The target is a rhodanese domain-containing protein from a Gammaproteobacteria bacterium.

Target sequence: MNFSRISVLEARLLLETSGGERAQIADIRDELAYNDAHIENAVNVNNNNLQDFIDNADVEAPVLIYCYHGNLSQGAAAFLAEQGFKHAYSLDGGYEAWKNF

Starting nanobody, numbered sequentially rather than by an antibody scheme: EVQLVESGGGVVQPGGSLRLSCAASGFTYPISAMYWYRQAAGIERELIASIFNDGITLYVDSVKGRFTISRDNSENTMYLQMNSLRAEDTGLYYCAAKEQSGDVIYYYWGQGTLVTVSS

Backbone model:
């Protein structure tokens, strides 16, 4: 199962459709970056809580994964697709592009 | 050679409907998404609808509820059903496709089909 790369505009539209608080957003940056600023409702996901994130997720709903610049999140999105997520997306340009939109 | 060919544009009265088609051919790798963009005079081309290969569709607010994007994977043809057309929908409508091969993305564009909404 493959993932898709999406632009910031597409990601904003996707999150508007997914209904706010129920949006599944994984921020895979380090904790300091996450605490400084992140996409609203994003969960900071790392190796320590990854299984918990998967266990509490809805695999039939979209999941947006982002990092700093959109490189590492592609591997993370591919991994989640392999775990059964039907709609895994990696944010092109990462949080840097998101914050400058 | 990759080709995207739009059709279905024309002149229609406000409140009318049109169905645009985009026939896609010549791709080597899977098409991960297809798009409709439009360009009004004096304005930059704007995204209006997306359809991903997993079936998710996205729309900008100005067309939600009036336009429907769909795709026939067996014929590599994408459609845009446009209902309740307004004068501000007038413009050149472009089909676009995103081909993804691993971490490499290729974008392709059609030449556009003109939609004119006037009384």
């Amino acid at each position: 199962m493959n993932f898709s790369r999406i632009s910031v505009l597409e990601a904003r539209l996707l999150l508007e459709t997914s209904g706010g608080e129920r949006a599944q957003i994984a921020d895979i940056r380090d904790e300091l970056a996450y605490n400084d600023a992140h996409i609203e409702n994003a969960v900071n996901v790392n190796n320590n809580n990854l299984q918990d994130f998967i266990d509490n997720a809805d695999v039939e709903a979209p999941v947006l994964i982002y990092c700093y610049h959109g490189n590492l999140s592609q591997g993370a999105a591919a991994f989640l697709a392999e775990q059964g997520f039907k709609h895994a997306y990696s944010l092109d340009g990462g949080y840097e592009a998101w914050k400058n939109f | 050679e990759v080709q995207l060919v739009e059709s279905g544009g024309g002149v229609v009265q406000p409140g009318g409907s049109l169905r645009l088609s985009c026939a896609a051919s010549g791709f080597t790798y899977p098409i991960s998404a297809m798009y409709w963009y439009r360009q009004a005079a004096g304005i930059e081309r704007e995204l209006i609808a997306s359809i991903f290969n997993d079936g998710i569709t996205l729309y900008v607010d100005s067309v939600k509820g009036r336009f429907t994007i769909s795709r026939d994977n067996s014929e590599n043809t994408m459609y845009l059903q446009m209902n309740s057309l307004r004068a501000e929908d007038t413009g050149l409508y472009y089909c676009a496709a995103k081909e993804q091969s691993g971490d490499v993305i290729y974008y392709y564009w059609g030449q556009g089909t003109l939609v004119t909404v006037s009384s």

All structures and binding effects described here are computed, and none has been measured.

The first step mutates Ile56 to Asn in CDR2 of the starting binder, which serves as the baseline. Following this mutation, the complex shows greatly impaired predicted binding. Ile56 rests against target His87 and Tyr89, whereas the Asn variant has no reliably modelled binding mode. A small polar amide is probably a poor substitute for hydrocarbon beside these rings, and Ile56 stays.

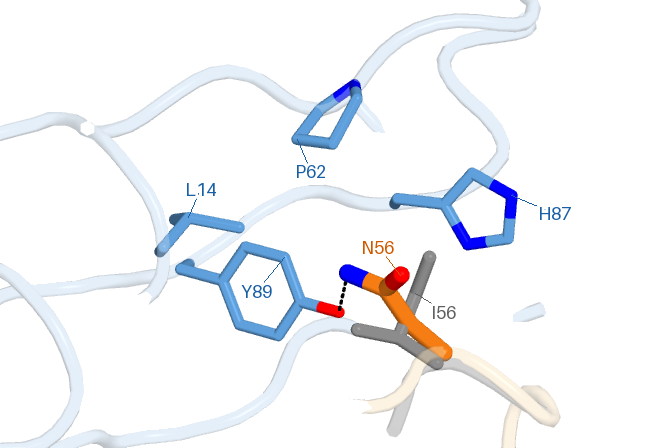
Ile56 to Asn, with the old side chain in gray, the new one in orange, and target Leu14, Pro62, His87 and Tyr89 in blue. Dashes in these pictures mark polar contacts in a single prediction; only those that persist from model to model count as bonds in the text.

Upon mutation of Ser32 to Asn in CDR1, the complex is predicted to form more readily. Ser32 makes no consistent contact, but the longer Asn reaches target Ser4 with a hydrogen bond. Binder Gln100 also gains a hydrogen bond to the backbone of target Phe3, while binder Tyr35 stops packing against target Glu10. The new bonds plausibly secure the target's N-terminal segment, and Asn32 joins the baseline.

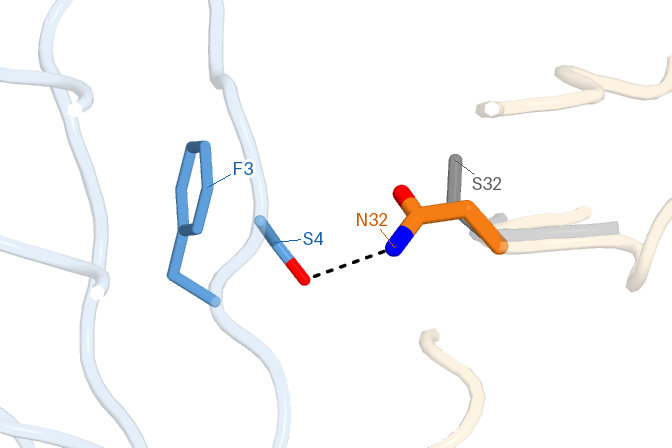
Ser32 to Asn, beside target Phe3 and Ser4.

For Phe52 to Trp in CDR2, the verdict is poorer predicted binding. Phe52 lies against Ser4, Ile6 and Tyr89 on the target's strands. Trp keeps these contacts, adds packing and a hydrogen bond to target Glu10, and restores binder Tyr35's packing there. The contacts do not explain the decline, and Phe52 is retained.

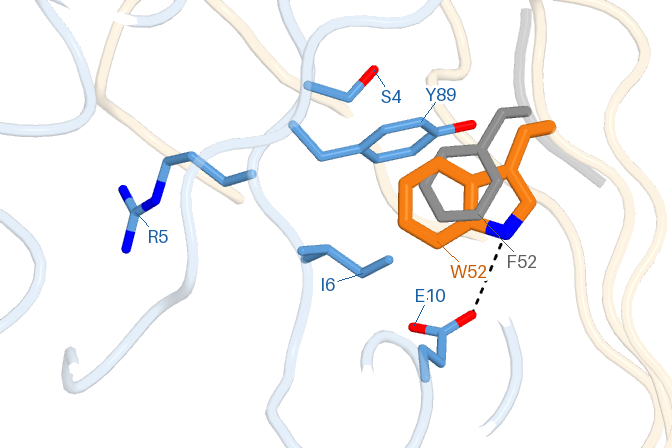
Phe52 to Trp, among target Ser4, Ile6, Glu10 and Tyr89.

In the calculations, Lys98 to Arg in CDR3 is predicted to weaken binding. Both side chains donate a hydrogen bond to the backbone of target Arg5, and Arg also leans against that residue. However, binder Gln100 loses its bond to target Phe3, suggesting that the broader guanidinium group disturbs its own loop. Lys98 stays.

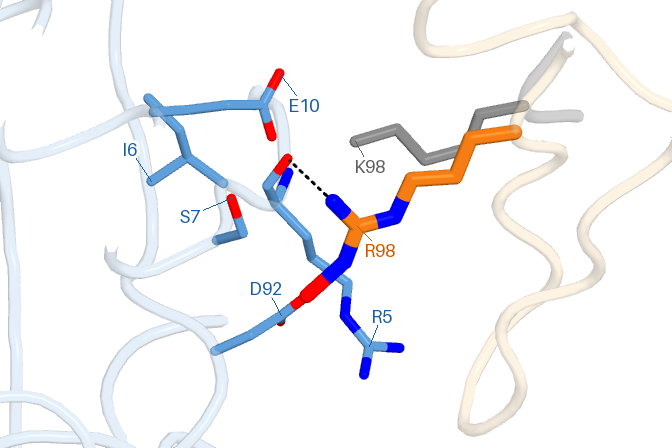
Lys98 to Arg, near target Arg5, Ile6, Ser7 and Glu10.

Relative to the baseline, Phe52 to Lys is expected to bind far worse. The phenyl ring covers target Ser4, Ile6 and Tyr89, but with Lys the binder cannot be placed with confidence. The likely cost is exchanging a flat, nonpolar surface for a flexible chain whose charge prefers water. The mutation is dropped.

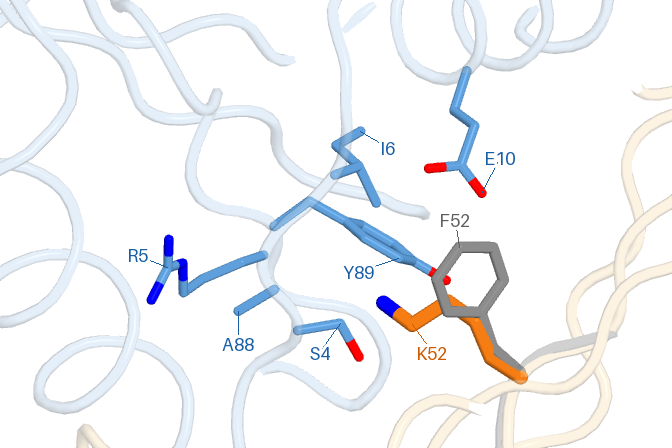
Phe52 to Lys, overlaid on the baseline pose near target Ser4, Ile6, Glu10 and Tyr89.

Following mutation of Tyr59 to Ile in CDR2, predicted binding is essentially unchanged. Either side chain only grazes target Leu13, which may explain the tolerance. A salt bridge between binder Lys64 and target Glu16 disappears without an evident net penalty. With nothing gained, the baseline keeps Tyr59.

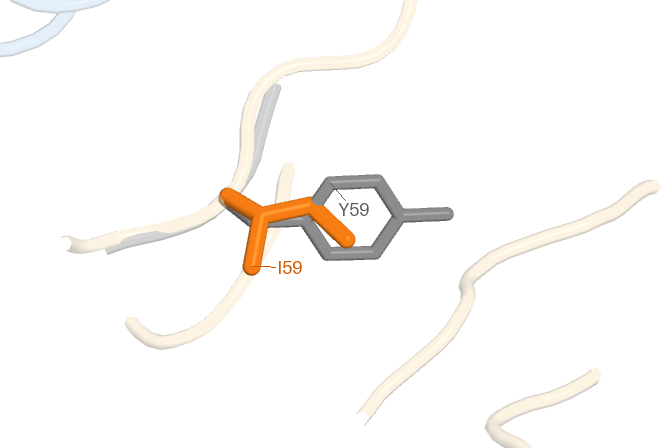
Tyr59 to Ile, with no target residue close enough to be drawn.

Upon mutation of Asp54 to Val in CDR2, the complex is predicted to form far less readily. Asp54 hydrogen-bonds to target His87 and Tyr89 and sits against the histidine. The Val variant yields no dependable arrangement, probably because its nonpolar side chain can make neither bond. Asp54 remains.

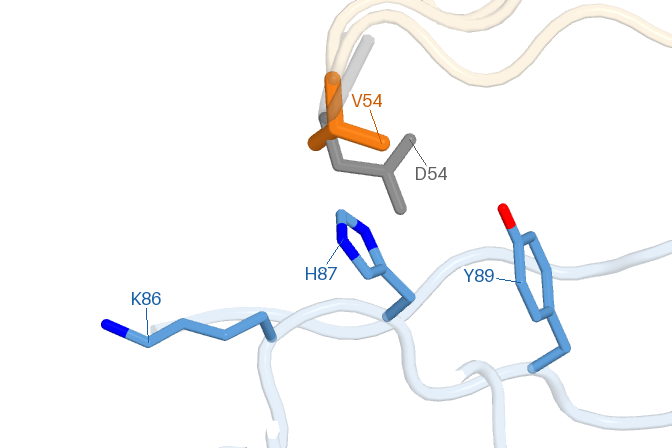
Asp54 to Val, beside target Lys86, His87 and Tyr89.

The result for Lys98 to Tyr is much poorer predicted binding. Lys98 reaches the backbone of target Arg5 with an amine at the end of a slender chain. A rigid aromatic ring is unlikely to reproduce that geometry, although the variant's placement is too uncertain to show this. Tyr is not adopted.

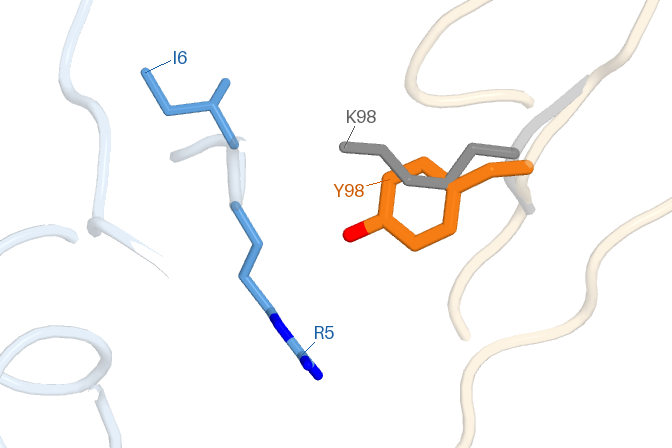
Lys98 to Tyr, overlaid on the baseline pose near target Arg5 and Ile6.

Computation indicates that Lys98 to Glu greatly weakens binding, and no well-defined complex emerges. A carboxylate cannot donate the hydrogen bond that Lys gives to the backbone of target Arg5, and the reversed charge may add to the cost. Since Arg also falls short, both shape and chemistry appear to favor keeping Lys98.

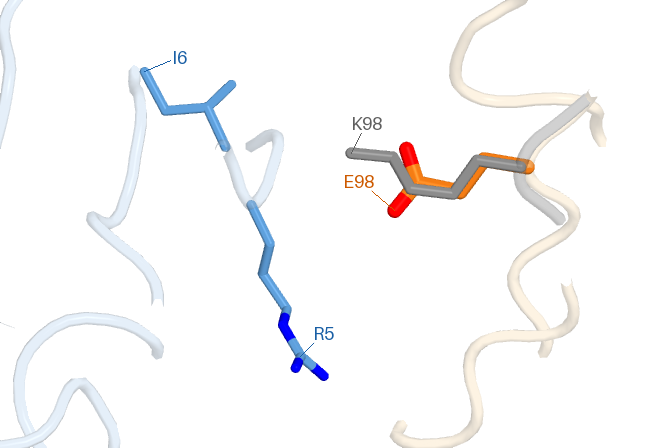
Lys98 to Glu, overlaid on the baseline pose near target Arg5 and Ile6.

Compared with the baseline, Leu58 to Asn in CDR2 is expected to bind far worse. Leu58 nestles against Glu10, Leu13 and Leu14 on a target helix. Asn keeps both leucine contacts but trades target Glu10 for Thr17. Binder Tyr35 and Leu47 gain contacts on the helix, yet binder Ser50 loses its hydrogen bond to target Glu10, and binder Asp54 and Ile56 both lose contacts with target Tyr89. Leu58 therefore seems to help seat the whole of CDR2, and it stays.

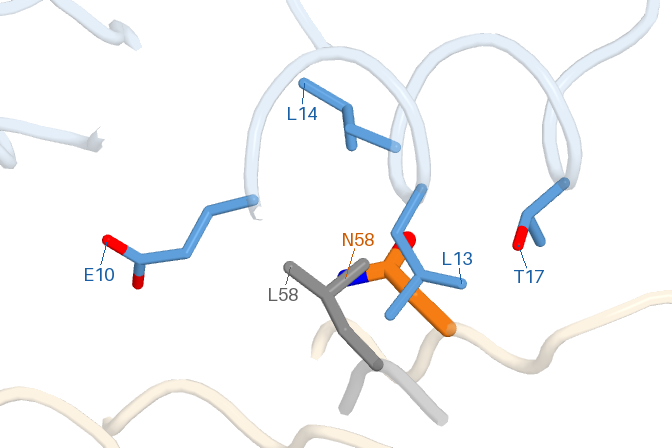
Leu58 to Asn, beside target Glu10, Leu13, Leu14 and Thr17.

Following mutation of Phe52 to Leu, the modelled complex shows impaired binding. Leu still touches target Tyr89 but no longer Ser4 or Ile6. Binder Tyr35 and Gln100 gain some packing, but binder Ser50 and Gln100 lose hydrogen bonds, and binder Ile56 parts from target Tyr89. Nonpolar character alone seems insufficient. With both smaller Leu and larger Trp faring worse, Phe appears the best fit and is kept.

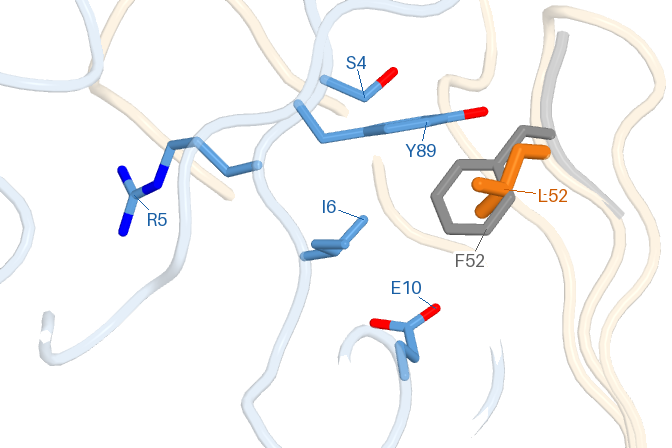
Phe52 to Leu, among target Ser4, Ile6, Glu10 and Tyr89.

Upon mutation of Gln100 to Ile in CDR3, the complex is expected to form far less readily. The hydrogen bond to the backbone of target Phe3 gives way to packing against target Arg5, while binder Tyr35 gains packing and a hydrogen bond at target Glu10. These additions apparently cannot replace the bond to the backbone, so Gln100 remains.

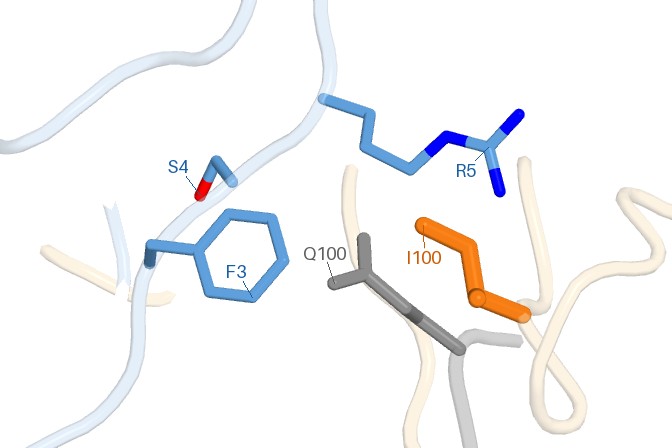
Gln100 to Ile, beside target Phe3, Ser4 and Arg5.

For Ile56 to Phe, the outcome is much poorer predicted binding. The ring retains target His87 and reaches Leu14 and Pro62, but leaves Tyr89. Although binder Tyr35 and Val60 gain contacts, three other binder–target pairings are lost: Asp54 with Tyr89, Leu58 with Leu13, and Lys64 with Glu16. The extra bulk probably shifts the binder on the target, and Ile56 is retained.

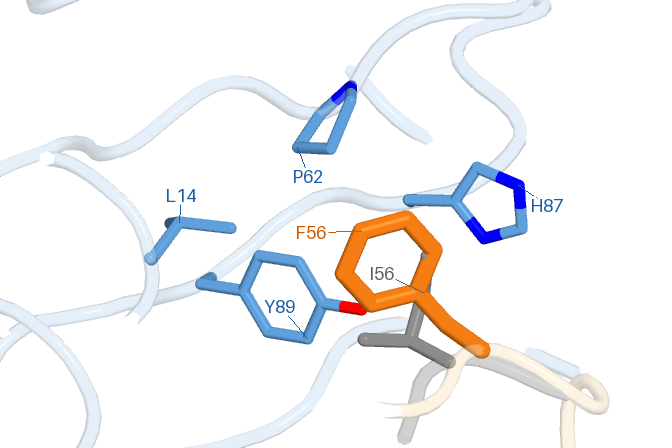
Ile56 to Phe, among target Leu14, Pro62, His87 and Tyr89.

In the calculations, Asp54 to Tyr is predicted to weaken binding severely. The short carboxylate bridges target His87 and Tyr89, whereas the variant has no convincing bound position. Tyr can form hydrogen bonds, but its hydroxyl probably lies too far out to serve the same partners. The baseline is unchanged.

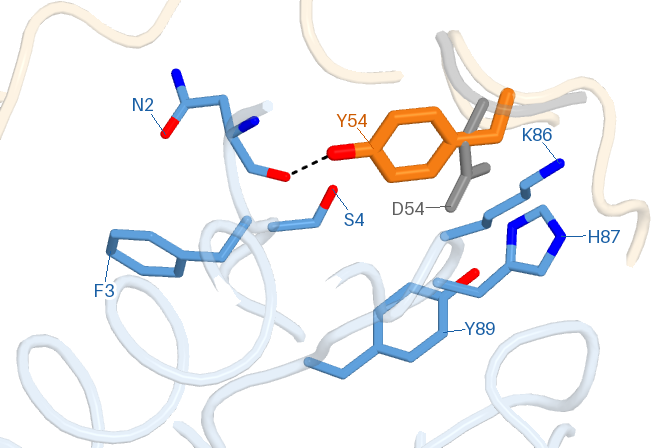
Asp54 to Tyr, near target Phe3, Ser4, Lys86, His87 and Tyr89.

Relative to the baseline, Asp54 to Thr is predicted to bind far worse, and its binding mode is unresolved. Thr is small and polar, but one neutral hydroxyl seems unable to replace a carboxylate between target His87 and Tyr89. Val, Tyr and Thr each alter both charge and shape, so the two effects cannot be separated. Asp54 stays.

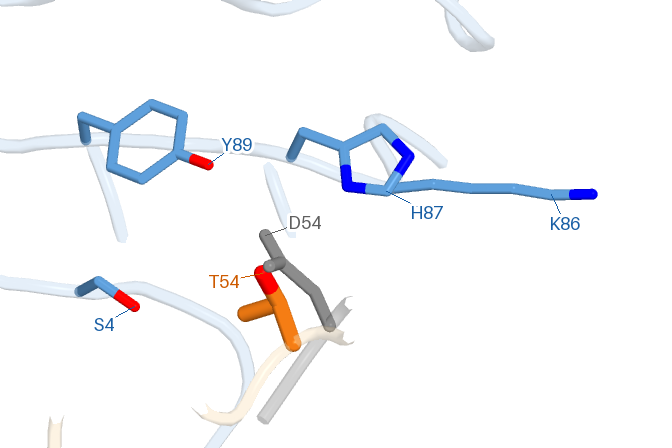
Asp54 to Thr, near target Ser4, Lys86, His87 and Tyr89.

Following mutation of Leu58 to Lys, computed binding is greatly impaired. Leu packs along target Glu10, Leu13 and Leu14, while the Lys variant gives no trustworthy structure. Any attraction to the glutamate is presumably outweighed by placing a charge against two leucines. The mutation is set aside.

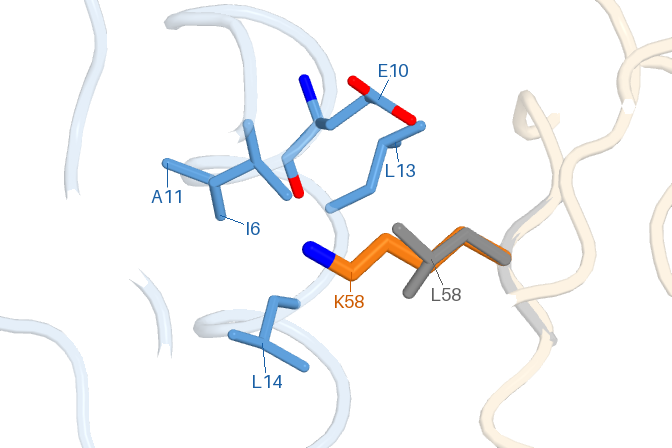
Leu58 to Lys, overlaid on the baseline pose near target Glu10, Leu13 and Leu14.

Upon mutation of Leu58 to Tyr, the complex is predicted to form much less readily, and the binder's position is again uncertain. Tyr offers ample nonpolar surface, but its long, rigid ring may not fit where Leu meets the target helix. Leu58 is kept.

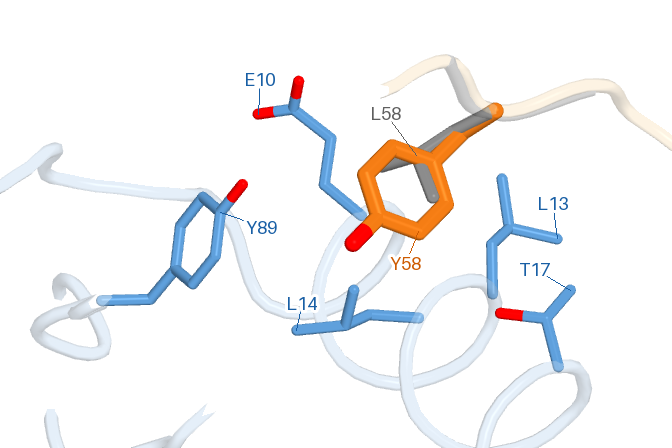
Leu58 to Tyr, overlaid on the baseline pose near target Glu10, Leu13, Leu14 and Thr17.

The verdict on Gln100 to Met is poorer predicted binding. Met lies against target Phe3 and Arg5 but lacks Gln's hydrogen bond to the Phe3 backbone. The penalty is smaller than with Ile, perhaps because unbranched Met better mimics the shape of Gln. Both results point to the value of the amide, and Gln100 stays.

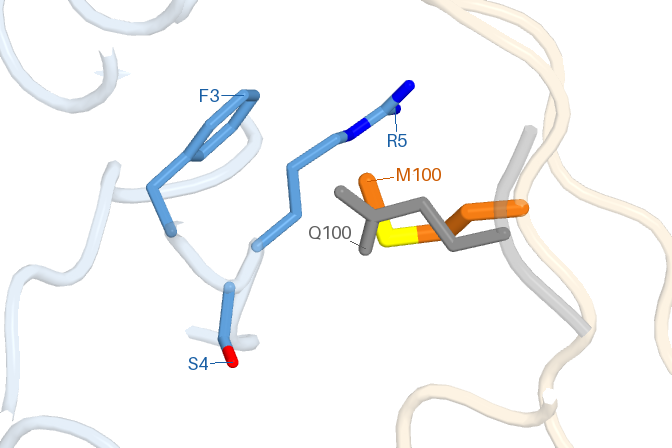
Gln100 to Met, beside target Phe3, Ser4 and Arg5.

In the calculations, Asp103 to Ser in CDR3 is predicted to strengthen binding. This position keeps its main-chain hydrogen bond to target Arg5, and Ser adds a bond to Gln74 on a target helix. Binder Tyr35 gains packing and a hydrogen bond at target Glu10, while binder Ile56 loses contact with target Tyr89. A small neutral hydroxyl may suit this site better than a carboxylate, and Ser103 is carried forward.

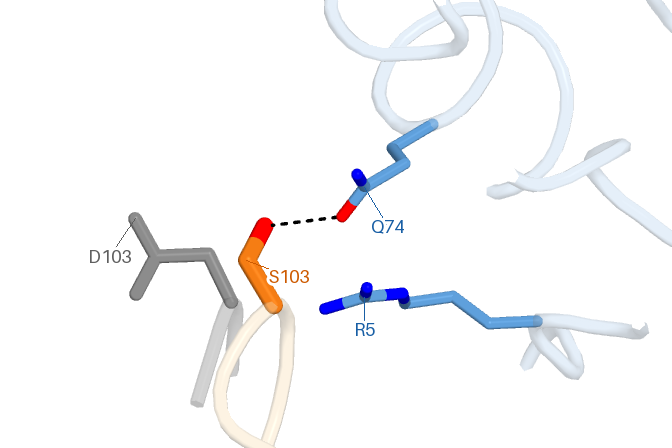
Asp103 to Ser, beside target Arg5 and Gln74.

The best design of the series combines Ser32 to Asn with Asp103 to Ser. Its interface is modelled with confidence, and it is predicted to bind far better than the starting nanobody.

Final sequence: EVQLVESGGGVVQPGGSLRLSCAASGFTYPINAMYWYRQAAGIERELIASIFNDGITLYVDSVKGRFTISRDNSENTMYLQMNSLRAEDTGLYYCAAKEQSGSVIYYYWGQGTLVTVSS

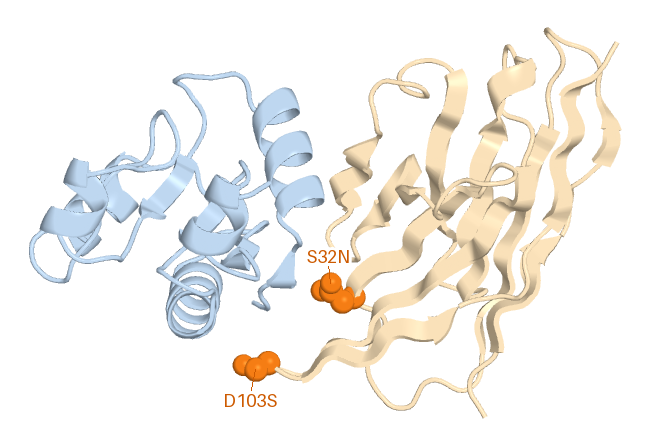
The final complex, with the target in pale blue, the binder in pale orange, and binder Asn32 and Ser103 as orange spheres.

Against this target, the predictions favor closely fitted nonpolar side chains in CDR2: Phe52 on target Ser4, Ile6 and Tyr89, Ile56 against target His87, and Leu58 on the target helix bearing Glu10, Leu13 and Leu14. Beside them, binder Asp54 supplies a short carboxylate for target His87 and Tyr89.

They also favor hydrogen bonds along the target's N-terminal segment. Binder Asn32 engages target Ser4, binder Lys98 the backbone of target Arg5, and binder Gln100 the backbone of target Phe3 and Arg5. Binder Ser103 links target Arg5 and Gln74.

The changes to avoid, by these predictions, are polar or bulkier replacements at binder positions 56 and 58, a charge or a different size at 52, loss of the carboxylate at 54, nonpolar side chains at 100, and even the conservative Arg at 98. Several lower-ranked variants gain contacts, so a new contact seems most useful when it leaves this packing and these hydrogen bonds intact.